How can a small helical protein grip a surface that is greasy along its middle and charged at both ends? That is the problem posed by this site on a DUF4149 domain-containing protein from Myxococcota. Covering nonpolar side chains frees water, whereas covering a charge costs energy unless a suitable partner replaces that water. All structures and binding effects described here are computed, not measured at the bench.

The target sequence is: MATLSTSAWVLHELGLAAGFGGPLFGRLALHQAVKDIPSEAERGKVLADAWQRYNLVNAISLGTAAATWFLGRTVISGRSIDEETRNLVRLKDILLGATLATSVVNMVSGTQMSEQAPGRAVPVRDGDTPSPRTPPKAAALQRLLNVMGPLNIALTAGVIGVTTILAMKSGRSTKWSFVSRLLP

The starting binder, with 64 residues and two helices, is: GLEEANEELLTATLNALAALIDFSADPDGEDDKEKDRRSIEAAVEFGERLKEFQKAEDEAFAAQ

Predicted structure:
Amino acid sequence: MATLSTSAWVLHELGLAAGFGGPLFGRLALHQAVKDIPSEAERGKVLADAWQRYNLVNAISLGTAAATWFLGRTVISGRSIDEETRNLVRLKDILLGATLATSVVNMVSGTQMSEQAPGRAVPVRDGDTPSPRTPPKAAALQRLLNVMGPLNIALTAGVIGVTTILAMKSGRSTKWSFVSRLLP
Amino acid sequence: GLEEANEELLTATLNALAALIDFSADPDGEDDKEKDRRSIEAAVEFGERLKEFQKAEDEAFAAQ
Repeated sequence: MATLSTSAWVLHELGLAAGFGGPLFGRLALHQAVKDIPSEAERGKVLADAWQRYNLVNAISLGTAAATWFLGRTVISGRSIDEETRNLVRLKDILLGATLATSVVNMVSGTQMSEQAPGRAVPVRDGDTPSPRTPPKAAALQRLLNVMGPLNIALTAGVIGVTTILAMKSGRSTKWSFVSRLLP
Repeated sequence: GLEEANEELLTATLNALAALIDFSADPDGEDDKEKDRRSIEAAVEFGERLKEFQKAEDEAFAAQ
């Protein structure tokens, strides 16, 4: 019990860290750094290859974070926790669900974007900006990702924030401290 | 009941994970549009199961 709960907390936190940090790095660093590549088509190819690799990591990370949270979720459903904590638990449920949904949209949209040119080499100015050579559907998908990408990052940050608040409350509530030791 | 709703939610979570892993491992495969559809459907199913779980939790609290 204690060992499983500890392992679940570690996996949960590692999943959230990778699910947040990877997309953050991708949008704040990778998307800009590709400008160093002279060919706009090769910028697109590098972006596609990088996100294809990271999508697997992201799927495992967010899936692990969600699974470790919901595995014994009914323990938290106990009638003895205070209303504020219950509301935070419910908020985390929703934020995780929204994070998963936006991750699916981003993964599918990014893959569809890369399919708009042979060899996944969709010409772009950078990771956020189309060029005159960018196929119209790829440009539209890039604009969608410019909204949904930051949203996904913000949602994942929200999950981390609520998780931290719940963890800190465990030191102030006997009932929540007991429940939190069983689940992240 | 609440326990059944949670089991369905956990199953939906694991199904979404499996669909995304399958999508991510071979996104250019012959079934790439089917993998897109399965990933979206898994996310929708997860959302539906989450709603049902929270509803079941509300009903359990109201019965106290």

Each design is compared with the parent sequence, meaning the best so far. Substitutions are always in the binder.

The first design combines Asn6Leu, Leu20Glu, Gln54Lys and Gln64Gly, and predicted binding is greatly reduced. The model cannot place this binder reliably, so only the old contacts offer clues. Leu20, in the first helix, rests against target Val104, while Gln54, in the second, meets target Arg90 and Asp93. A carboxylate in nonpolar surroundings could be costly, as could lysine beside arginine, but neither is tested alone.

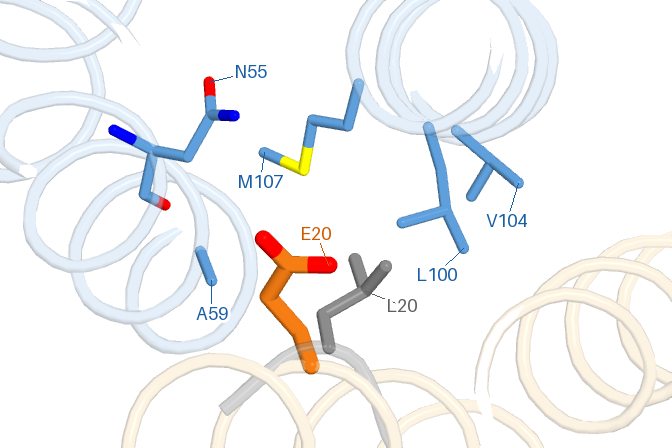
Leu20Glu is laid onto the parent pose near target Ala59, Val104 and Met107, with the old side chain gray, the new one orange and target residues blue. Here and below, any dashes link polar atoms that lie close in one sampled model; the description keeps to bonds found in a majority of the models.

Asp28Tyr, in the loop between the helices, is predicted to boost binding. Aspartate forms a salt bridge with target Arg120 but also sits near the negative Glu115. Tyrosine lies against both, reaches target Gln52 and Thr111, and hydrogen bonds to Ser114. Broader contact and relief of repulsion probably outweigh the lost bridge. Tyr28 joins the parent sequence.

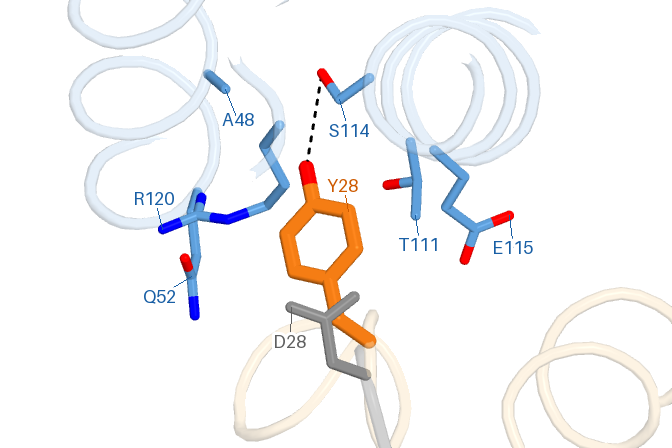
Asp28Tyr is shown with target Gln52, Thr111, Ser114, Glu115 and Arg120.

With Ser39Phe, in the second helix, predicted binding falls sharply. Serine only grazes target Val104, and the phenylalanine design yields no trustworthy arrangement of the complex. A rigid ring may simply not fit here, and Ser39 stays.

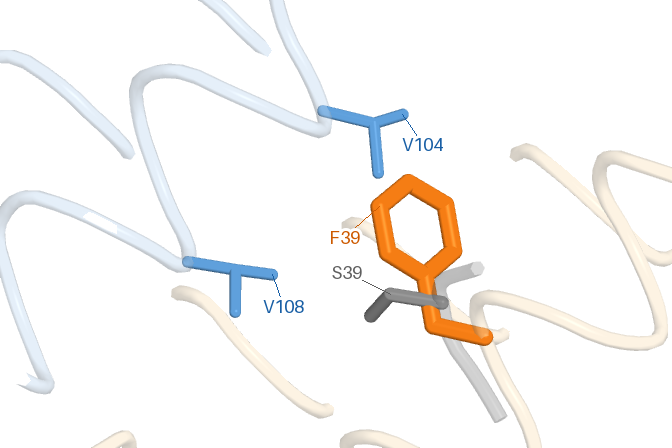
Ser39Phe appears beside target Val104 and Val108.

Gln54His is predicted to boost binding greatly. Like glutamine, histidine hydrogen bonds to target Asp93 and, through its backbone, to Arg90, but it now nestles against Asp93 as well as Arg90. A flat polar ring plausibly fits this charged pair better, although the contact change is modest for so large an effect. His54 is carried forward.

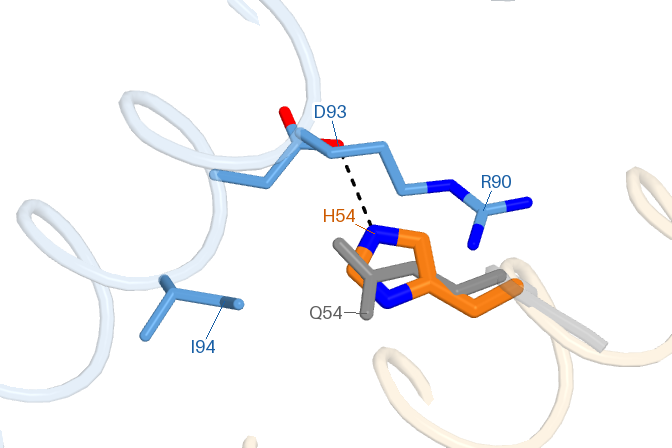
Gln54His is shown with target Arg90, Asp93 and Ile94.

At the same position, His54Asp strongly diminishes predicted binding. Aspartate gains a salt bridge to target Arg90, but trades the hydrogen bond with Asp93 for a close approach of like charges. Satisfying one neighbor apparently does not pay for repelling the other, so histidine remains.

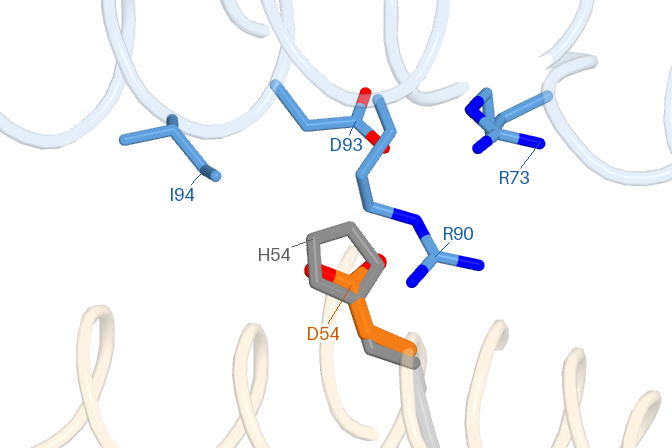
His54Asp is drawn among target Arg73, Arg90, Asp93 and Ile94.

Ala25His, near the end of the first helix, leaves predicted binding essentially unchanged. Either side chain merely brushes target Gln52, so the ring seems to have little to act on. It is not adopted.

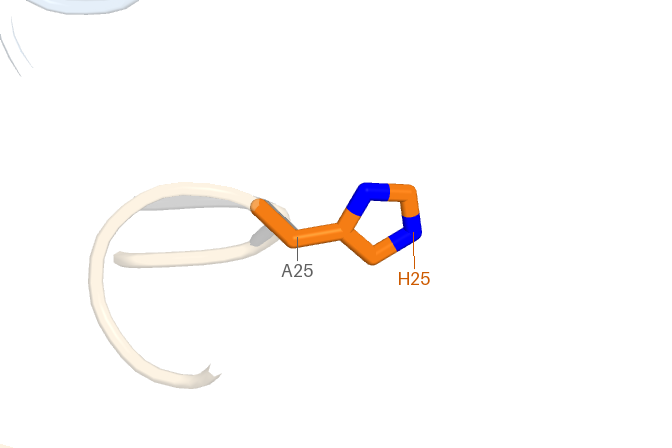
Ala25His is shown with no target residue near enough to draw.

Together, Leu10Tyr, Leu20Val, Asp58Glu and Gln64Val are predicted to diminish binding. Tyr10 extends its position's reach from target Leu71 to Ala67 and Phe70, Glu58 keeps the bridge to target Arg90, and the terminal Val64 makes no lasting contact. The shorter Val20 exchanges target Val104 for Met107, and binder Ser24 loses its hydrogen bond to the target's Asn55 backbone. Poorer central packing is one possible cause. The parent sequence stands.

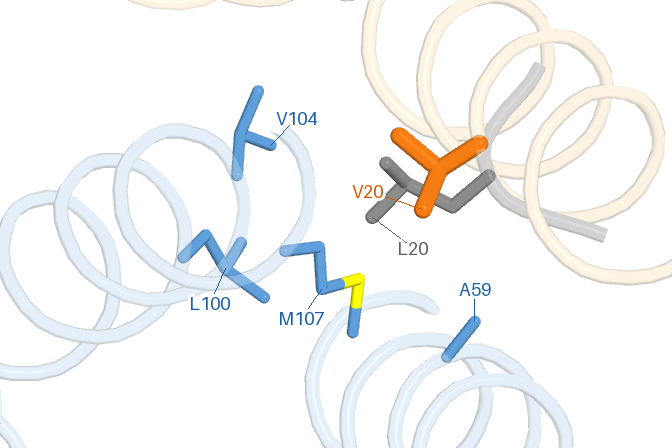
Leu20Val appears with target Ala59, Leu100, Val104 and Met107.

With Phe23Leu and Ser39Val, predicted binding holds about level. Phe23, in the first helix, covers target Met107, Val108 and Thr111, whereas leucine scarcely reaches the first two. Meanwhile, Val39 settles against target Val104. The loss and gain may cancel, or both may be minor, and neither substitution is kept.

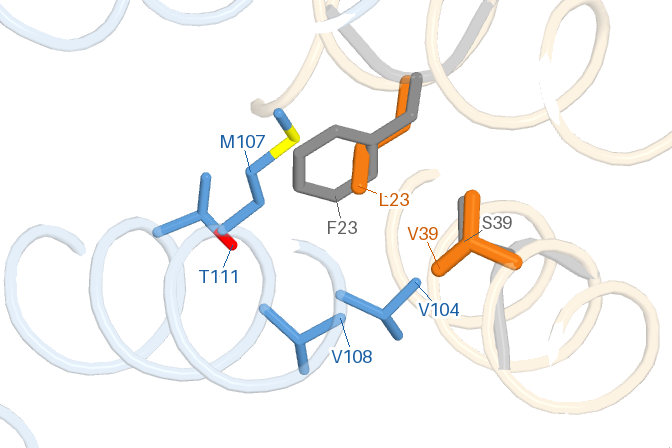
Phe23Leu and Ser39Val are shown with target Val104, Met107, Val108 and Thr111.

The design carrying Leu2Tyr, Thr13Glu, Leu20Phe and Ile21Ala, all in the first helix, has much reduced predicted binding. Tyr2 gives up target Thr74, and Ala21 loses isoleucine's contacts with target Leu56 and Ile60, while Phe20 retains leucine's partners. Glu13 hydrogen bonds to the target's Ala67 backbone but brings a charge where threonine met two alanines. Lost nonpolar contact and a poorly solvated charge could both contribute. All four are discarded.

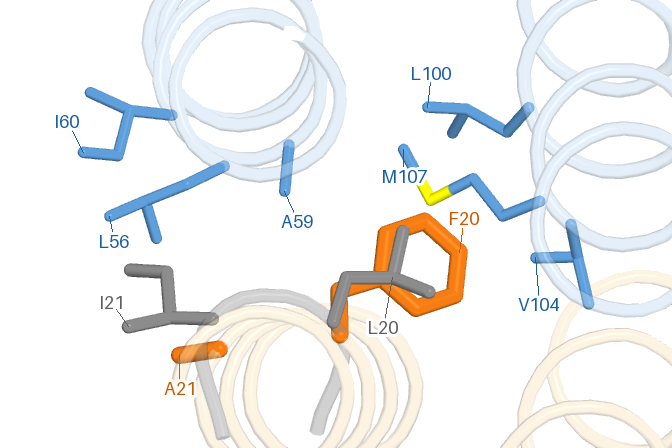
Leu20Phe and Ile21Ala are drawn with target Leu56, Ala59, Ile60 and Val104.

Pairing Asn6His with Leu17Ser, also in the first helix, improves predicted binding. His6 preserves asparagine's hydrogen bond to the target's Phe70 backbone and adds one to Thr74. Ser17 largely withdraws from target Gly63, and binder Ser24 and Tyr28 lose their hydrogen bonds to the target. Histidine is the more obvious explanation, but the two substitutions are not separated. Both enter the parent sequence.

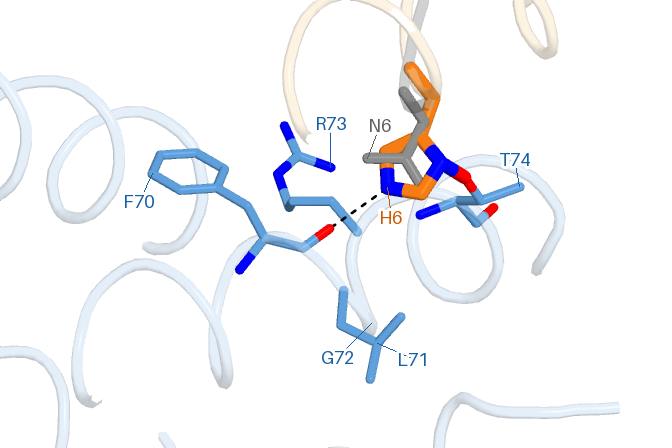
Asn6His is shown beside target Phe70, Leu71, Arg73 and Thr74.

Leu2Val with Asp58Glu makes little difference to predicted binding. Val2 meets target Val75, where leucine only skimmed Ser77, and the longer Glu58 bridges to target Arg86 as well as Arg90. Binder His6, however, loses its bond to target Thr74. Salt bridges open to water often add little, which may apply here. The parent sequence is retained.

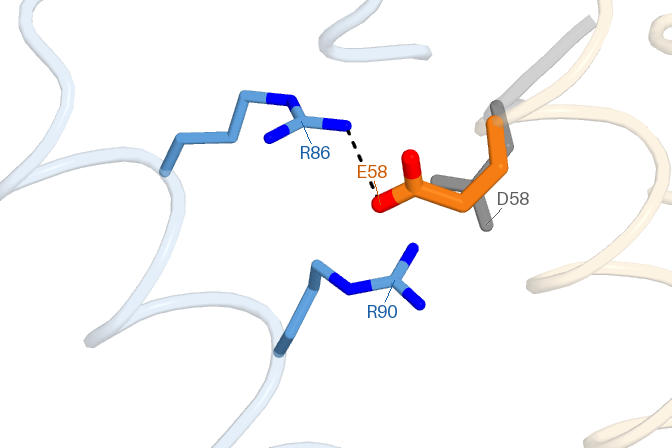
Asp58Glu appears with target Arg86 and Arg90.

Ala16Leu, Leu20Met, Asp36Gln and Ser39Leu are jointly predicted to boost binding. Leu16 reaches target Leu100, which alanine did not, and flexible Met20 adds Leu100 to its position's contacts with target Ala59, Val104 and Met107. From the second helix, Leu39 presses on target Val104, while Gln36 stays against Val108 without aspartate's charge. Binder Ser24 also regains its hydrogen bond. Fuller coverage of the nonpolar middle is a reasonable interpretation, and all four are carried forward.

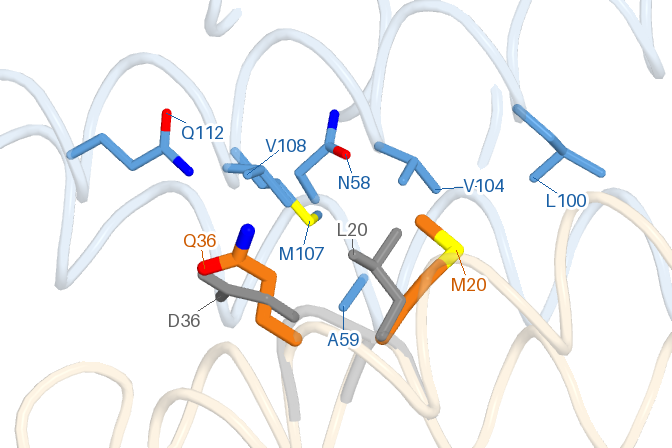
Leu20Met and Asp36Gln are shown with target Ala59, Leu100, Val104, Met107 and Val108.

After Met20Leu and Leu39Ala, predicted binding is about the same. Leu20 keeps only target Val104, which Ala39 hardly reaches, so the thinner contacts do not explain the result. It hints that the preceding gain owes more to Leu16 or Gln36. The parent sequence keeps Met20 and Leu39.

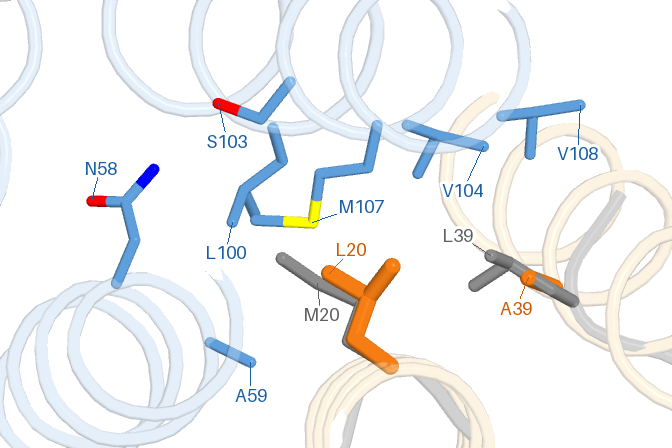
Met20Leu and Leu39Ala are drawn near target Ala59, Leu100, Val104 and Met107.

When Ile21Leu, Ser24Leu, Pro27Asn and Glu57Gln are combined, predicted binding is reduced. Leu21 keeps isoleucine's partners, and Leu24 reaches target Met107 but forfeits the hydrogen bond to the Asn55 backbone. In the binder's loop, Asn27 and Tyr28 both slip away from target Gln52. In the second helix, Gln57 replaces salt bridges to target Arg73 and Arg90 with a hydrogen bond to Arg73. Any of these losses could contribute, and the design is set aside.

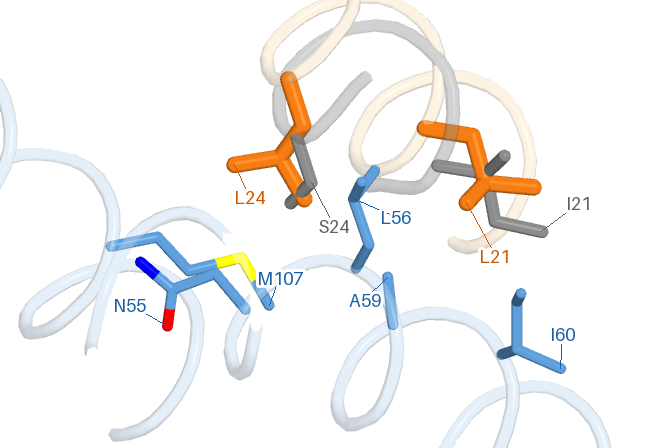
Ser24Leu and Ile21Leu appear with target Asn55, Leu56, Ala59, Ile60 and Met107.

Ser24Ala with Phe61Glu leaves predicted binding roughly steady. Ala24 still lies against target Asn55 and Leu56 without serine's hydrogen bond, and Glu61, late in the second helix, lets go of target Arg86. Neither lost contact appears essential, and the parent sequence continues unaltered.

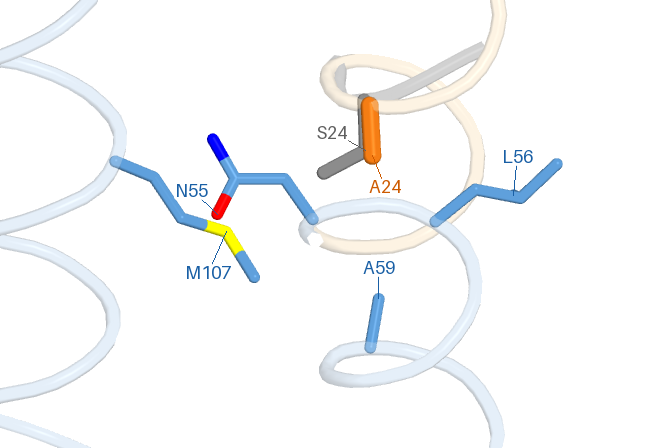
Ser24Ala is shown with target Asn55, Leu56, Ala59 and Met107.

For Thr13Leu, Ala25Ile, Leu39Met and Glu57Trp together, predicted binding is comparable to the parent's. Leu13 spreads from target Ala66 to Ala67 and Phe70, Ile25 remains peripheral, and Met39 shifts from target Val104 to Met107. Trp57 gives up both salt bridges but lies across target Arg73, Ser77, Arg86, Val89 and Arg90. Binder Met20, Phe23 and Phe46 each shed some contact, so gains and losses may balance. None of the four is kept.

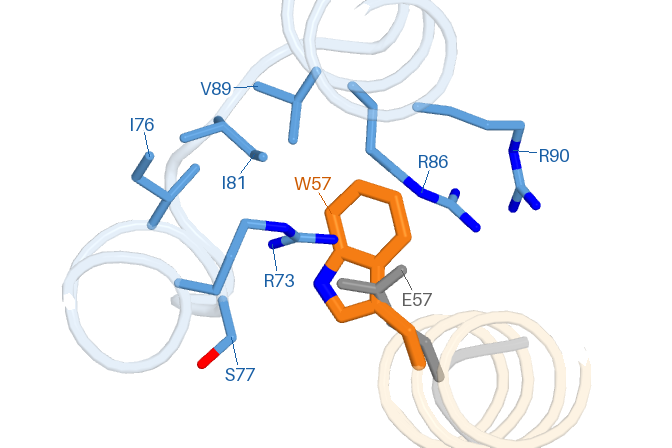
Glu57Trp is drawn among target Arg73, Ser77, Arg86, Val89 and Arg90.

Leu2Lys and Leu50Phe have no clear effect on predicted binding. Lysine leans on target Val75 as leucine does. Phe50, in the second helix, adds target Ile94 to Phe70 and Asp93, but binder His54 loses its backbone bond to target Arg90, and binder Glu57 comes close to the target's like-charged Asp93. The extra packing may be offset by these disturbances, and the parent sequence stays.

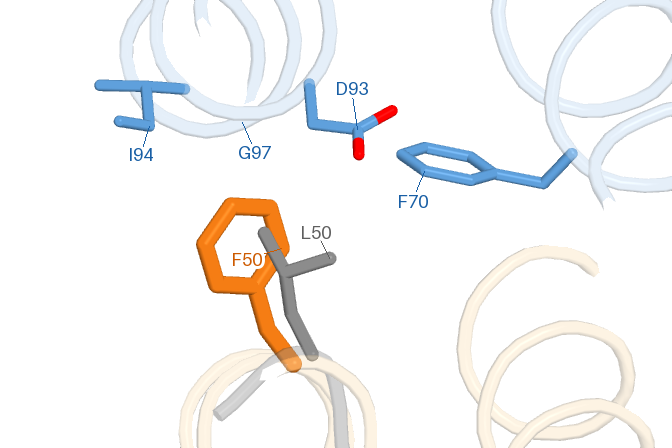
Leu50Phe appears with target Phe70, Asp93, Ile94 and Gly97.

The best design overall carries Asn6His, Ala16Leu, Leu17Ser, Leu20Met, Asp28Tyr, Asp36Gln, Ser39Leu and Gln54His. Its predicted binding is greatly improved over the start, and its interface is modelled with confidence.

Its sequence is: GLEEAHEELLTATLNLSAAMIDFSADPYGEDDKEKQRRLIEAAVEFGERLKEFHKAEDEAFAAQ

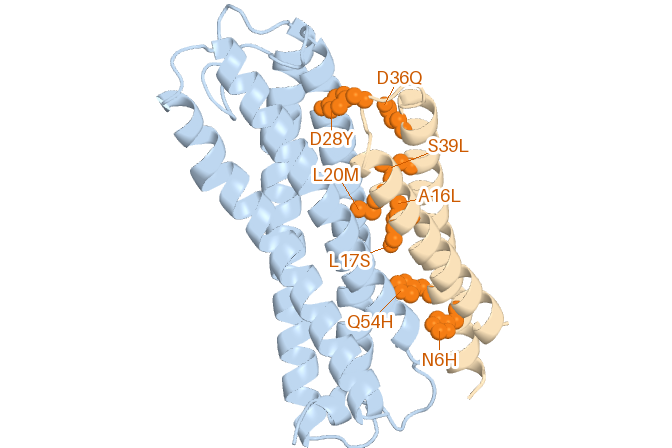
The whole final complex is shown with the target pale blue, the binder pale orange and the side chains that differ from the start as orange spheres.

At the charged ends of this site, the predictions favor polar rings: histidine at binder position 54, against target Arg90 and Asp93, and tyrosine at 28, against target Glu115 and Arg120. These are the clearest lessons, since each is tested alone. Across the middle, they favor nonpolar coverage from binder positions 16, 20 and 21, with a neutral residue at 36, although that evidence comes from grouped substitutions, as does the case for His6 with Ser17. Binder Leu9, Leu10, Phe46 and Leu50 complete the modelled interface around target Phe70. Position 39 accepts small or aliphatic side chains, and 57 can meet the target's arginines with either a carboxylate or a broad ring. The predictions argue against aspartate at 28 or 54, where it faces a target acid, against phenylalanine at 39 and, less certainly, against glutamate at 13 or 20, where the target's side chains are nonpolar.